Student: Which surface of this Bacteroidales nucleotidyltransferase does the nanobody cover?
Target: MKLIELNLQRILDLCRKHKVKTLSVFGSILTDRFNDQSDVDLLVDFEPIDHDTFDYVGNYFDLKDSLEQLFNRKVDLIEYGKNLNPIFKALVDKKKQLIYG
Starting nanobody: EVQLLESGGGLVQAGDSLRLSCAASGRTFDILLLGWFRQAPGKEREFVAAINWSKGSTYYADSVKGRFTISRDNAKNTVYLQMNSLKPEDTAIYYCAAIGLRDHVLSTSPHGWAYWGQGTQVTVSS

Tutor: A helix bearing the target's Tyr56, Val57, Tyr60 and Phe61, a strand from Asp76 to Glu79, and nearby loops. Numbering is sequential along each chain, not an antibody scheme. All structures and binding outcomes here are computed, not measured.

Student: How does N52F/A114G fare?

Tutor: It is expected to be a much weaker binder than the start, our incumbent. In CDR2, Asn52 only grazes the target's Asp55 and Val57; Phe52 rests against Val57, perhaps too bulky there. Position 114 makes no lasting contact.

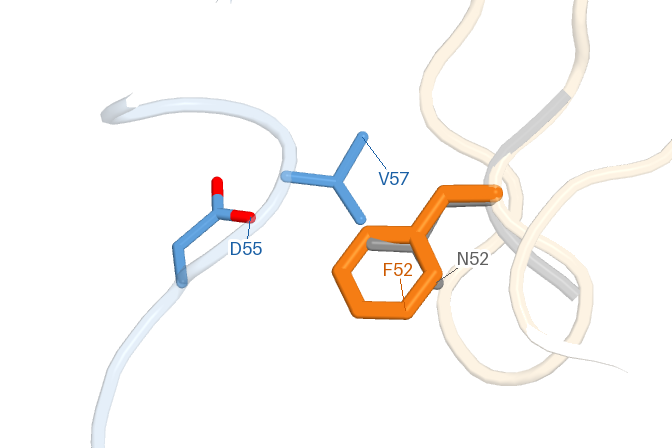
N52F near the target's Asp55 and Val57, with the old side chain gray, the new orange and target residues blue. In every panel, a dashed line is a polar contact in that particular model; the description keeps to bonds found in a majority of the models.

Student: And D30S/D103N/S107T?

Tutor: Predicted binding is about level, so the incumbent stays. In CDR3, Thr107 settles against the target's Ile78, which serine only brushes, while Asn103 loses a backbone hydrogen bond to the target's Asn83. Position 30 stays out of contact.

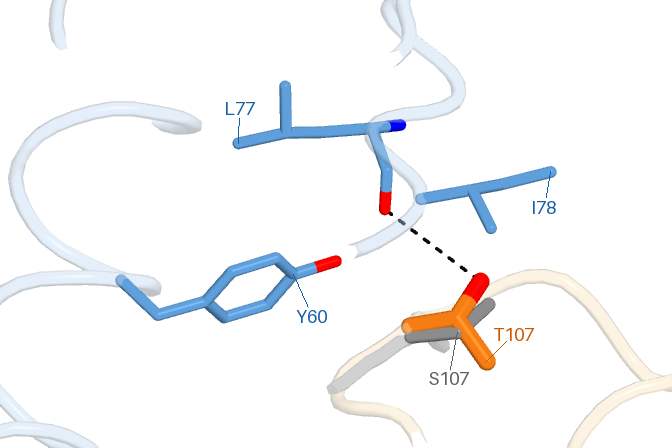
S107T beside the target's Tyr60, Leu77 and Ile78.

Student: What about D103R alone?

Tutor: Again, an equivalent binder is expected. The backbone bond to the target's Asn83 passes from position 103 to the binder's His104. Charge seems to matter little here.

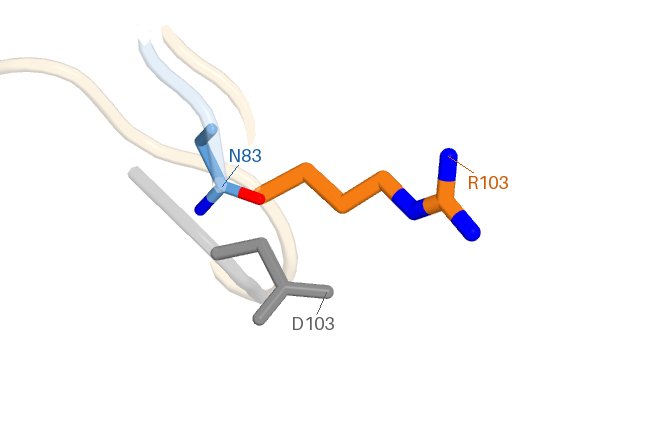
D103R beside the target's Asn83.

Student: H104L/V105A/T108S?

Tutor: This mutant should be a far weaker binder. Leu104 cannot make histidine's hydrogen bonds to the target's His51 and Glu79, and Ala105 loses valine's fit against Asn83 and Leu84. Ser108 gains bonds to the target's Tyr60 and Leu77 but leaves Phe61. Any of these losses could contribute.

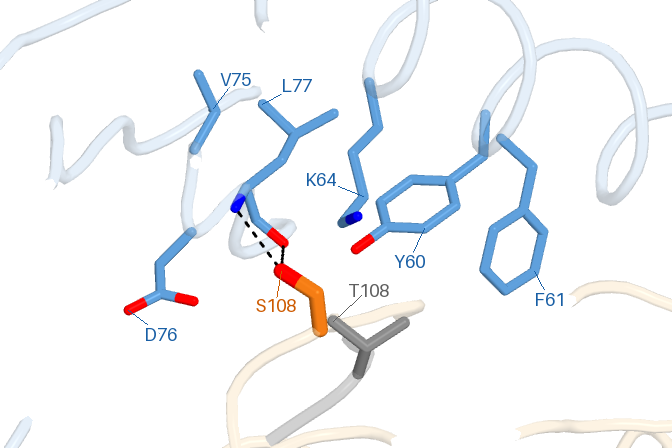
T108S near the target's Tyr60, Phe61, Lys64 and Leu77.

Student: L32I/T108P?

Tutor: Expect a much weaker binder, with no reliable placement on the target. In the incumbent, Leu32 meets the target's Val57, and Thr108 meets Phe61 and Lys64. Proline might distort CDR3, but the changes cannot be separated.

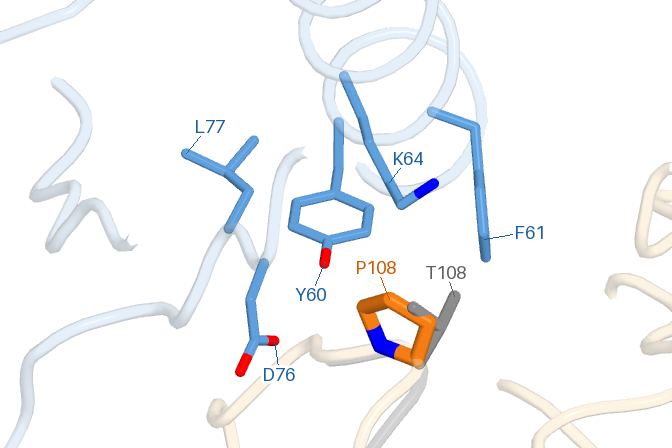
T108P near the target's Tyr60, Phe61 and Lys64.

Student: What does N52D/A114G do?

Tutor: It leaves expected binding about unchanged, although Asp52 brings a like charge near the target's Asp55. Gly114 still makes no steady contact, and its presence here points to phenylalanine as the first mutant's problem.

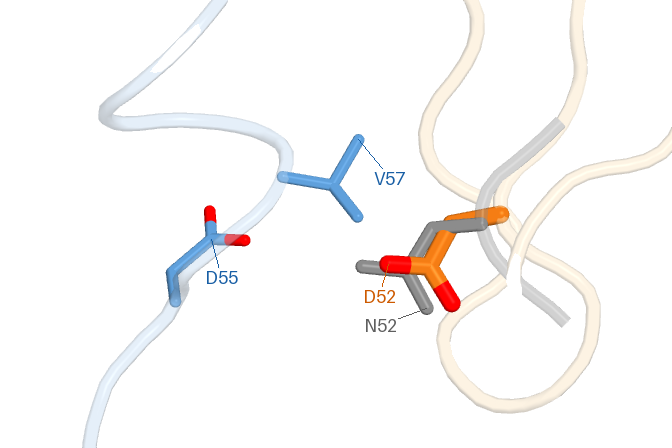
N52D near the target's Asp55 and Val57.

Student: And Y59M?

Tutor: A weaker binder is expected. The binder's Tyr59 covers the target's Val57, Gly58 and Phe61 and hydrogen-bonds to the Gly58 backbone. Methionine touches Phe61 and Asp65, but apparently cannot replace the ring and hydroxyl.

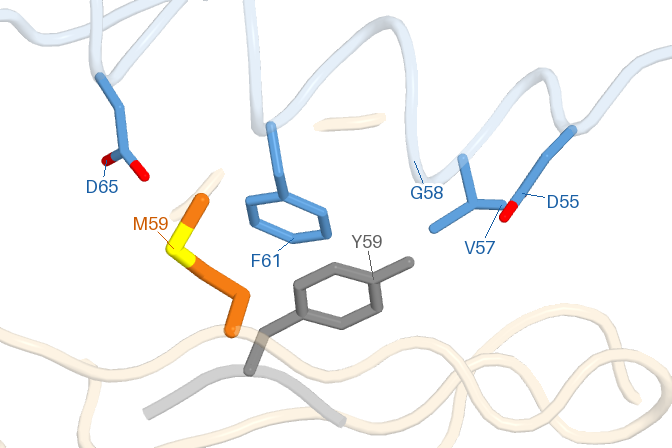
Y59M near the target's Val57, Gly58, Phe61 and Asp65.

Student: D103N/S109Q/H111F?

Tutor: This is expected to be a stronger binder and becomes the incumbent. The longer Gln109 hydrogen-bonds to the target's Asp76, and Phe111 lies against Ile78, which histidine hardly reaches. The backbone bond to Asn83 again shifts from the binder's position 103 to His104. The new strand contacts plausibly help, though neither is isolated.

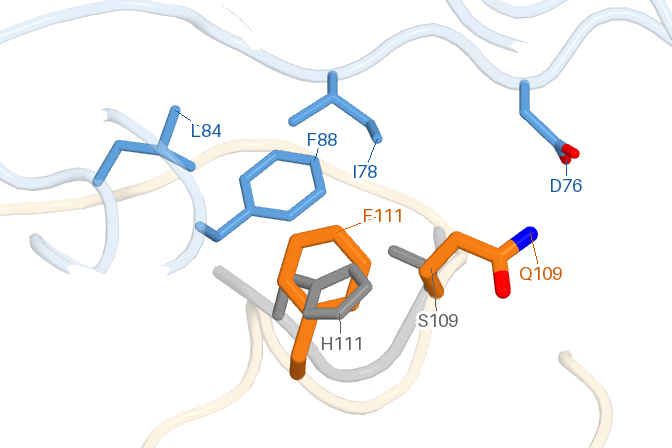
H111F and S109Q near the target's Asp76, Ile78, Leu84 and Phe88.

Student: What if we add S107T/A114G?

Tutor: The prediction is a comparable binder, so neither change is kept. Threonine's extra methyl brings contact with the target's Ile78 without evident benefit, and Gly114 remains uninvolved.

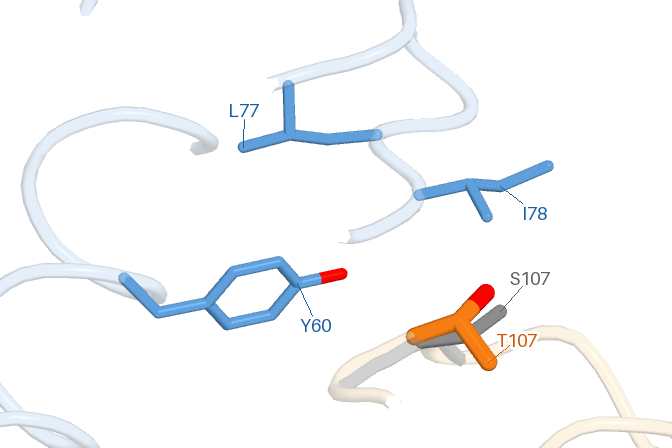
S107T near the target's Tyr60, Leu77 and Ile78.

Student: V105A/L106Y?

Tutor: It is expected to be a far weaker binder, and no dependable complex emerges. The incumbent's Leu106 nestles against the target's Tyr56, Tyr60 and Glu79, pairing backbones with Glu79. Tyrosine may not fit, while alanine offers Asn83 and Leu84 less surface than Val105.

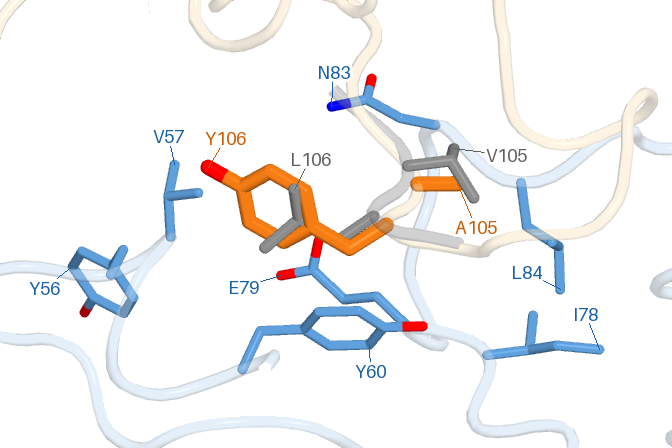
L106Y and V105A near the target's Tyr56, Tyr60, Glu79, Asn83 and Leu84.

Student: L34V/S107T?

Tutor: A stronger binder is expected, and both changes enter the incumbent. Thr107 again meets the target's Ile78, and the binder's Gln109 now lies against Asp76. Earlier mutants with S107T were level, hinting at a role for Val34 in CDR1, but it has no steady target contact, so the contacts leave the gain largely unexplained.

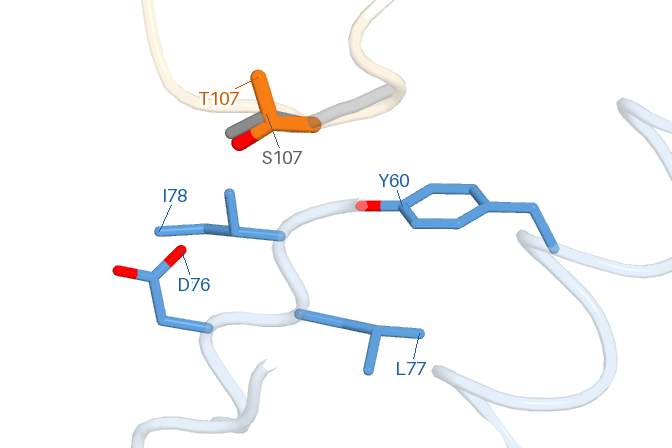
S107T near the target's Tyr60, Asp76, Leu77 and Ile78.

Student: How about L33Y/S57F/F111W?

Tutor: That should be a much weaker binder. Leu33 touches the target's Phe61; Tyr33 also reaches Asp55, Val57 and Gly58. Trp111 adds the target's Leu84, while Phe57, like serine, only skims Asp55. However, the binder's His104 loses its bond to Glu79, and Lys55 leaves the target's Asp55. The larger rings may displace existing interactions.

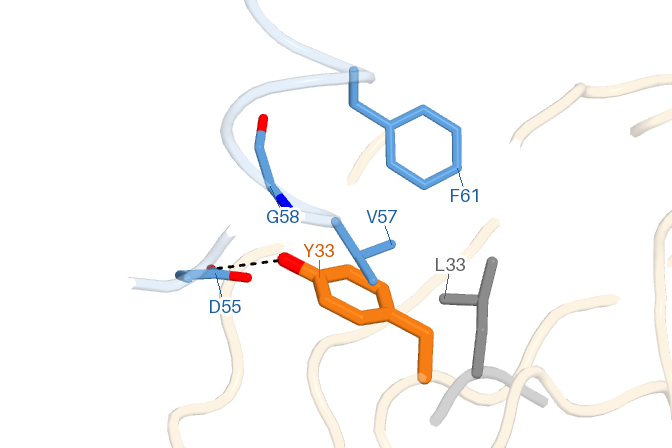
L33Y near the target's Asp55, Val57, Gly58 and Phe61.

Student: L32Y/S57Y?

Tutor: Here too, a far weaker binder is predicted. Tyr32 adds the target's Tyr56 to leucine's contact with Val57, and Tyr57 leans on the target's Asp55. The binder's Lys55 and Gln109 lose their packing against Asp55 and Asp76, respectively, so crowding is again plausible.

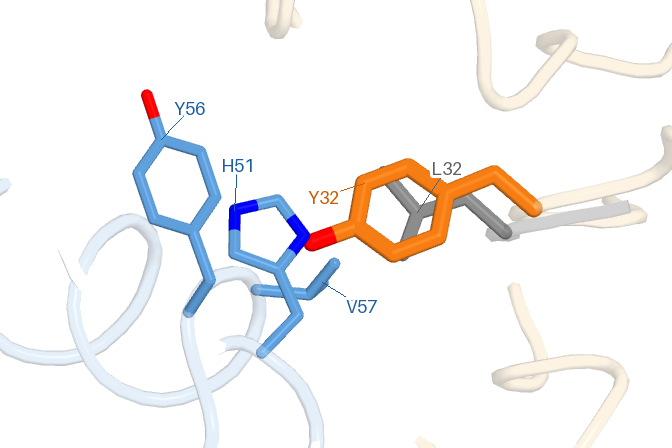
L32Y near the target's His51, Tyr56 and Val57.

Student: And N52G?

Tutor: It is expected to be a stronger binder and takes over as incumbent. Gly52 scarcely contacts the target's Val57, but its neighbours rearrange. The binder's Ala50 replaces Phe47 against the target's Phe61, and Tyr59 shifts from Val57 and Gly58 to Lys64 and Asp65. Removing the side chain may let CDR2 settle better.

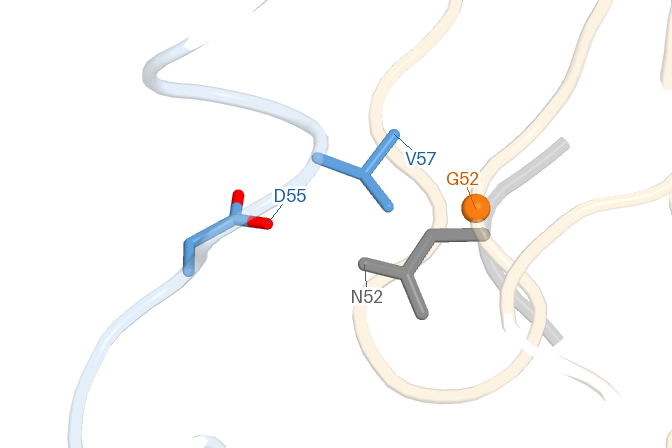
N52G near the target's Asp55 and Val57.

Student: G52Q/L106I/T108V?

Tutor: We expect a much weaker binder. Gln52 bonds to the target's Asp55, and Val108 adds Phe61 contact. Ile106 keeps its backbone bonds to the target's Glu79 but no longer packs against it. The binder's Ala50 leaves Phe61, and Ser57 loses its bond to Asp55. Bulk at 52 would fit the earlier pattern, though all three changes are suspects.

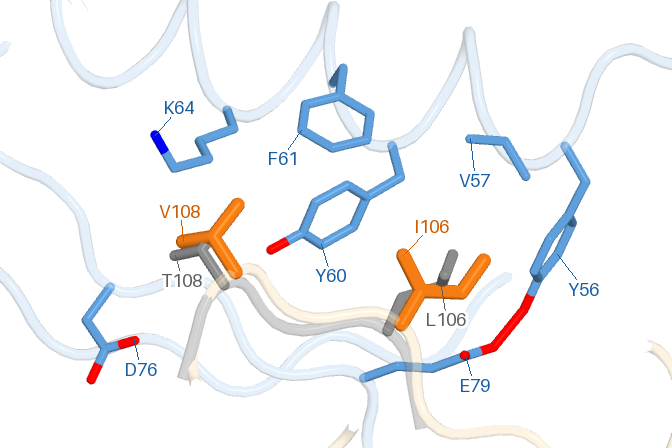
L106I and T108V near the target's Tyr56, Tyr60, Phe61, Lys64 and Glu79.

Student: L106K?

Tutor: On its own, this makes a far weaker expected binder, with no trustworthy docked position. Although the target's Glu79 is close, its Tyr56 and Tyr60 probably suit leucine's hydrocarbon better than a partly buried charge.

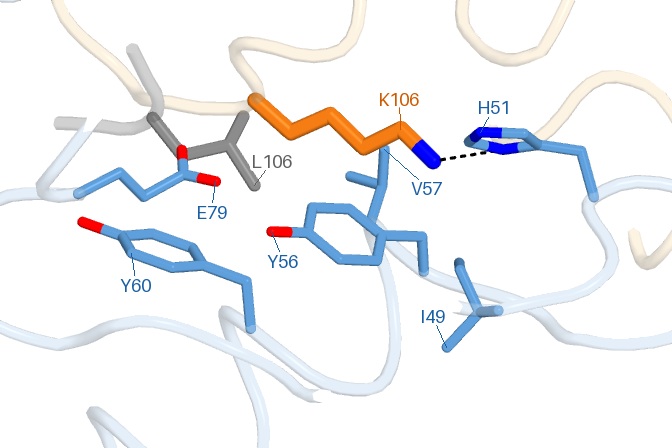
L106K near the target's Tyr56, Val57, Tyr60 and Glu79.

Student: Which design is best overall?

Tutor: The one carrying L34V/N52G/D103N/S107T/S109Q/H111F. It is expected to be a much stronger binder than the start, with a confidently modelled interface.
Final nanobody: EVQLLESGGGLVQAGDSLRLSCAASGRTFDILLVGWFRQAPGKEREFVAAIGWSKGSTYYADSVKGRFTISRDNAKNTVYLQMNSLKPEDTAIYYCAAIGLRNHVLTTQPFGWAYWGQGTQVTVSS

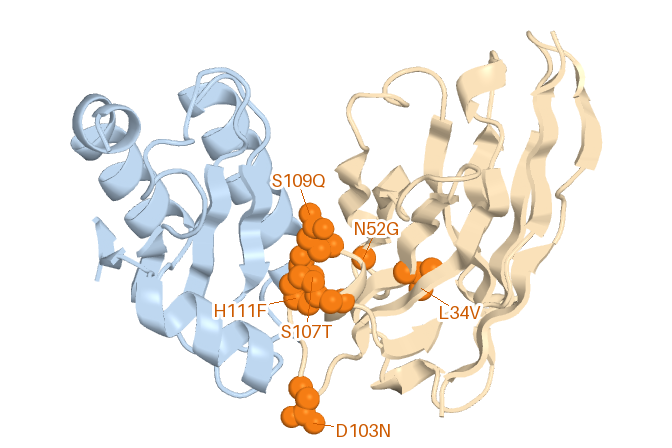
The final complex, with the target pale blue, the binder pale orange and side chains differing from the start as orange spheres.

Student: So what does this target want?

Tutor: The predictions favor a CDR3 built around Leu106, set against the target's Tyr56 and Tyr60 and backbone-paired with Glu79. Beside it, they favor hydrogen-bonding His104 for Glu79, nonpolar Val105 for Leu84 and Thr108 for Lys64. Along the target's strand, a long polar side chain at 109 suits Asp76, and phenylalanine at 111 suits Ile78, though these arrive together.

Over the helix, they favor leucines at binder positions 32 and 33 for the target's Val57 and Phe61, tyrosine at 59 and glycine at 52. Position 103 tolerates varied charge. They disfavor lysine at 106, methionine at 59, bulk at 52 and, judging from combined changes, large rings at 32, 33 and 57, even when those add contacts.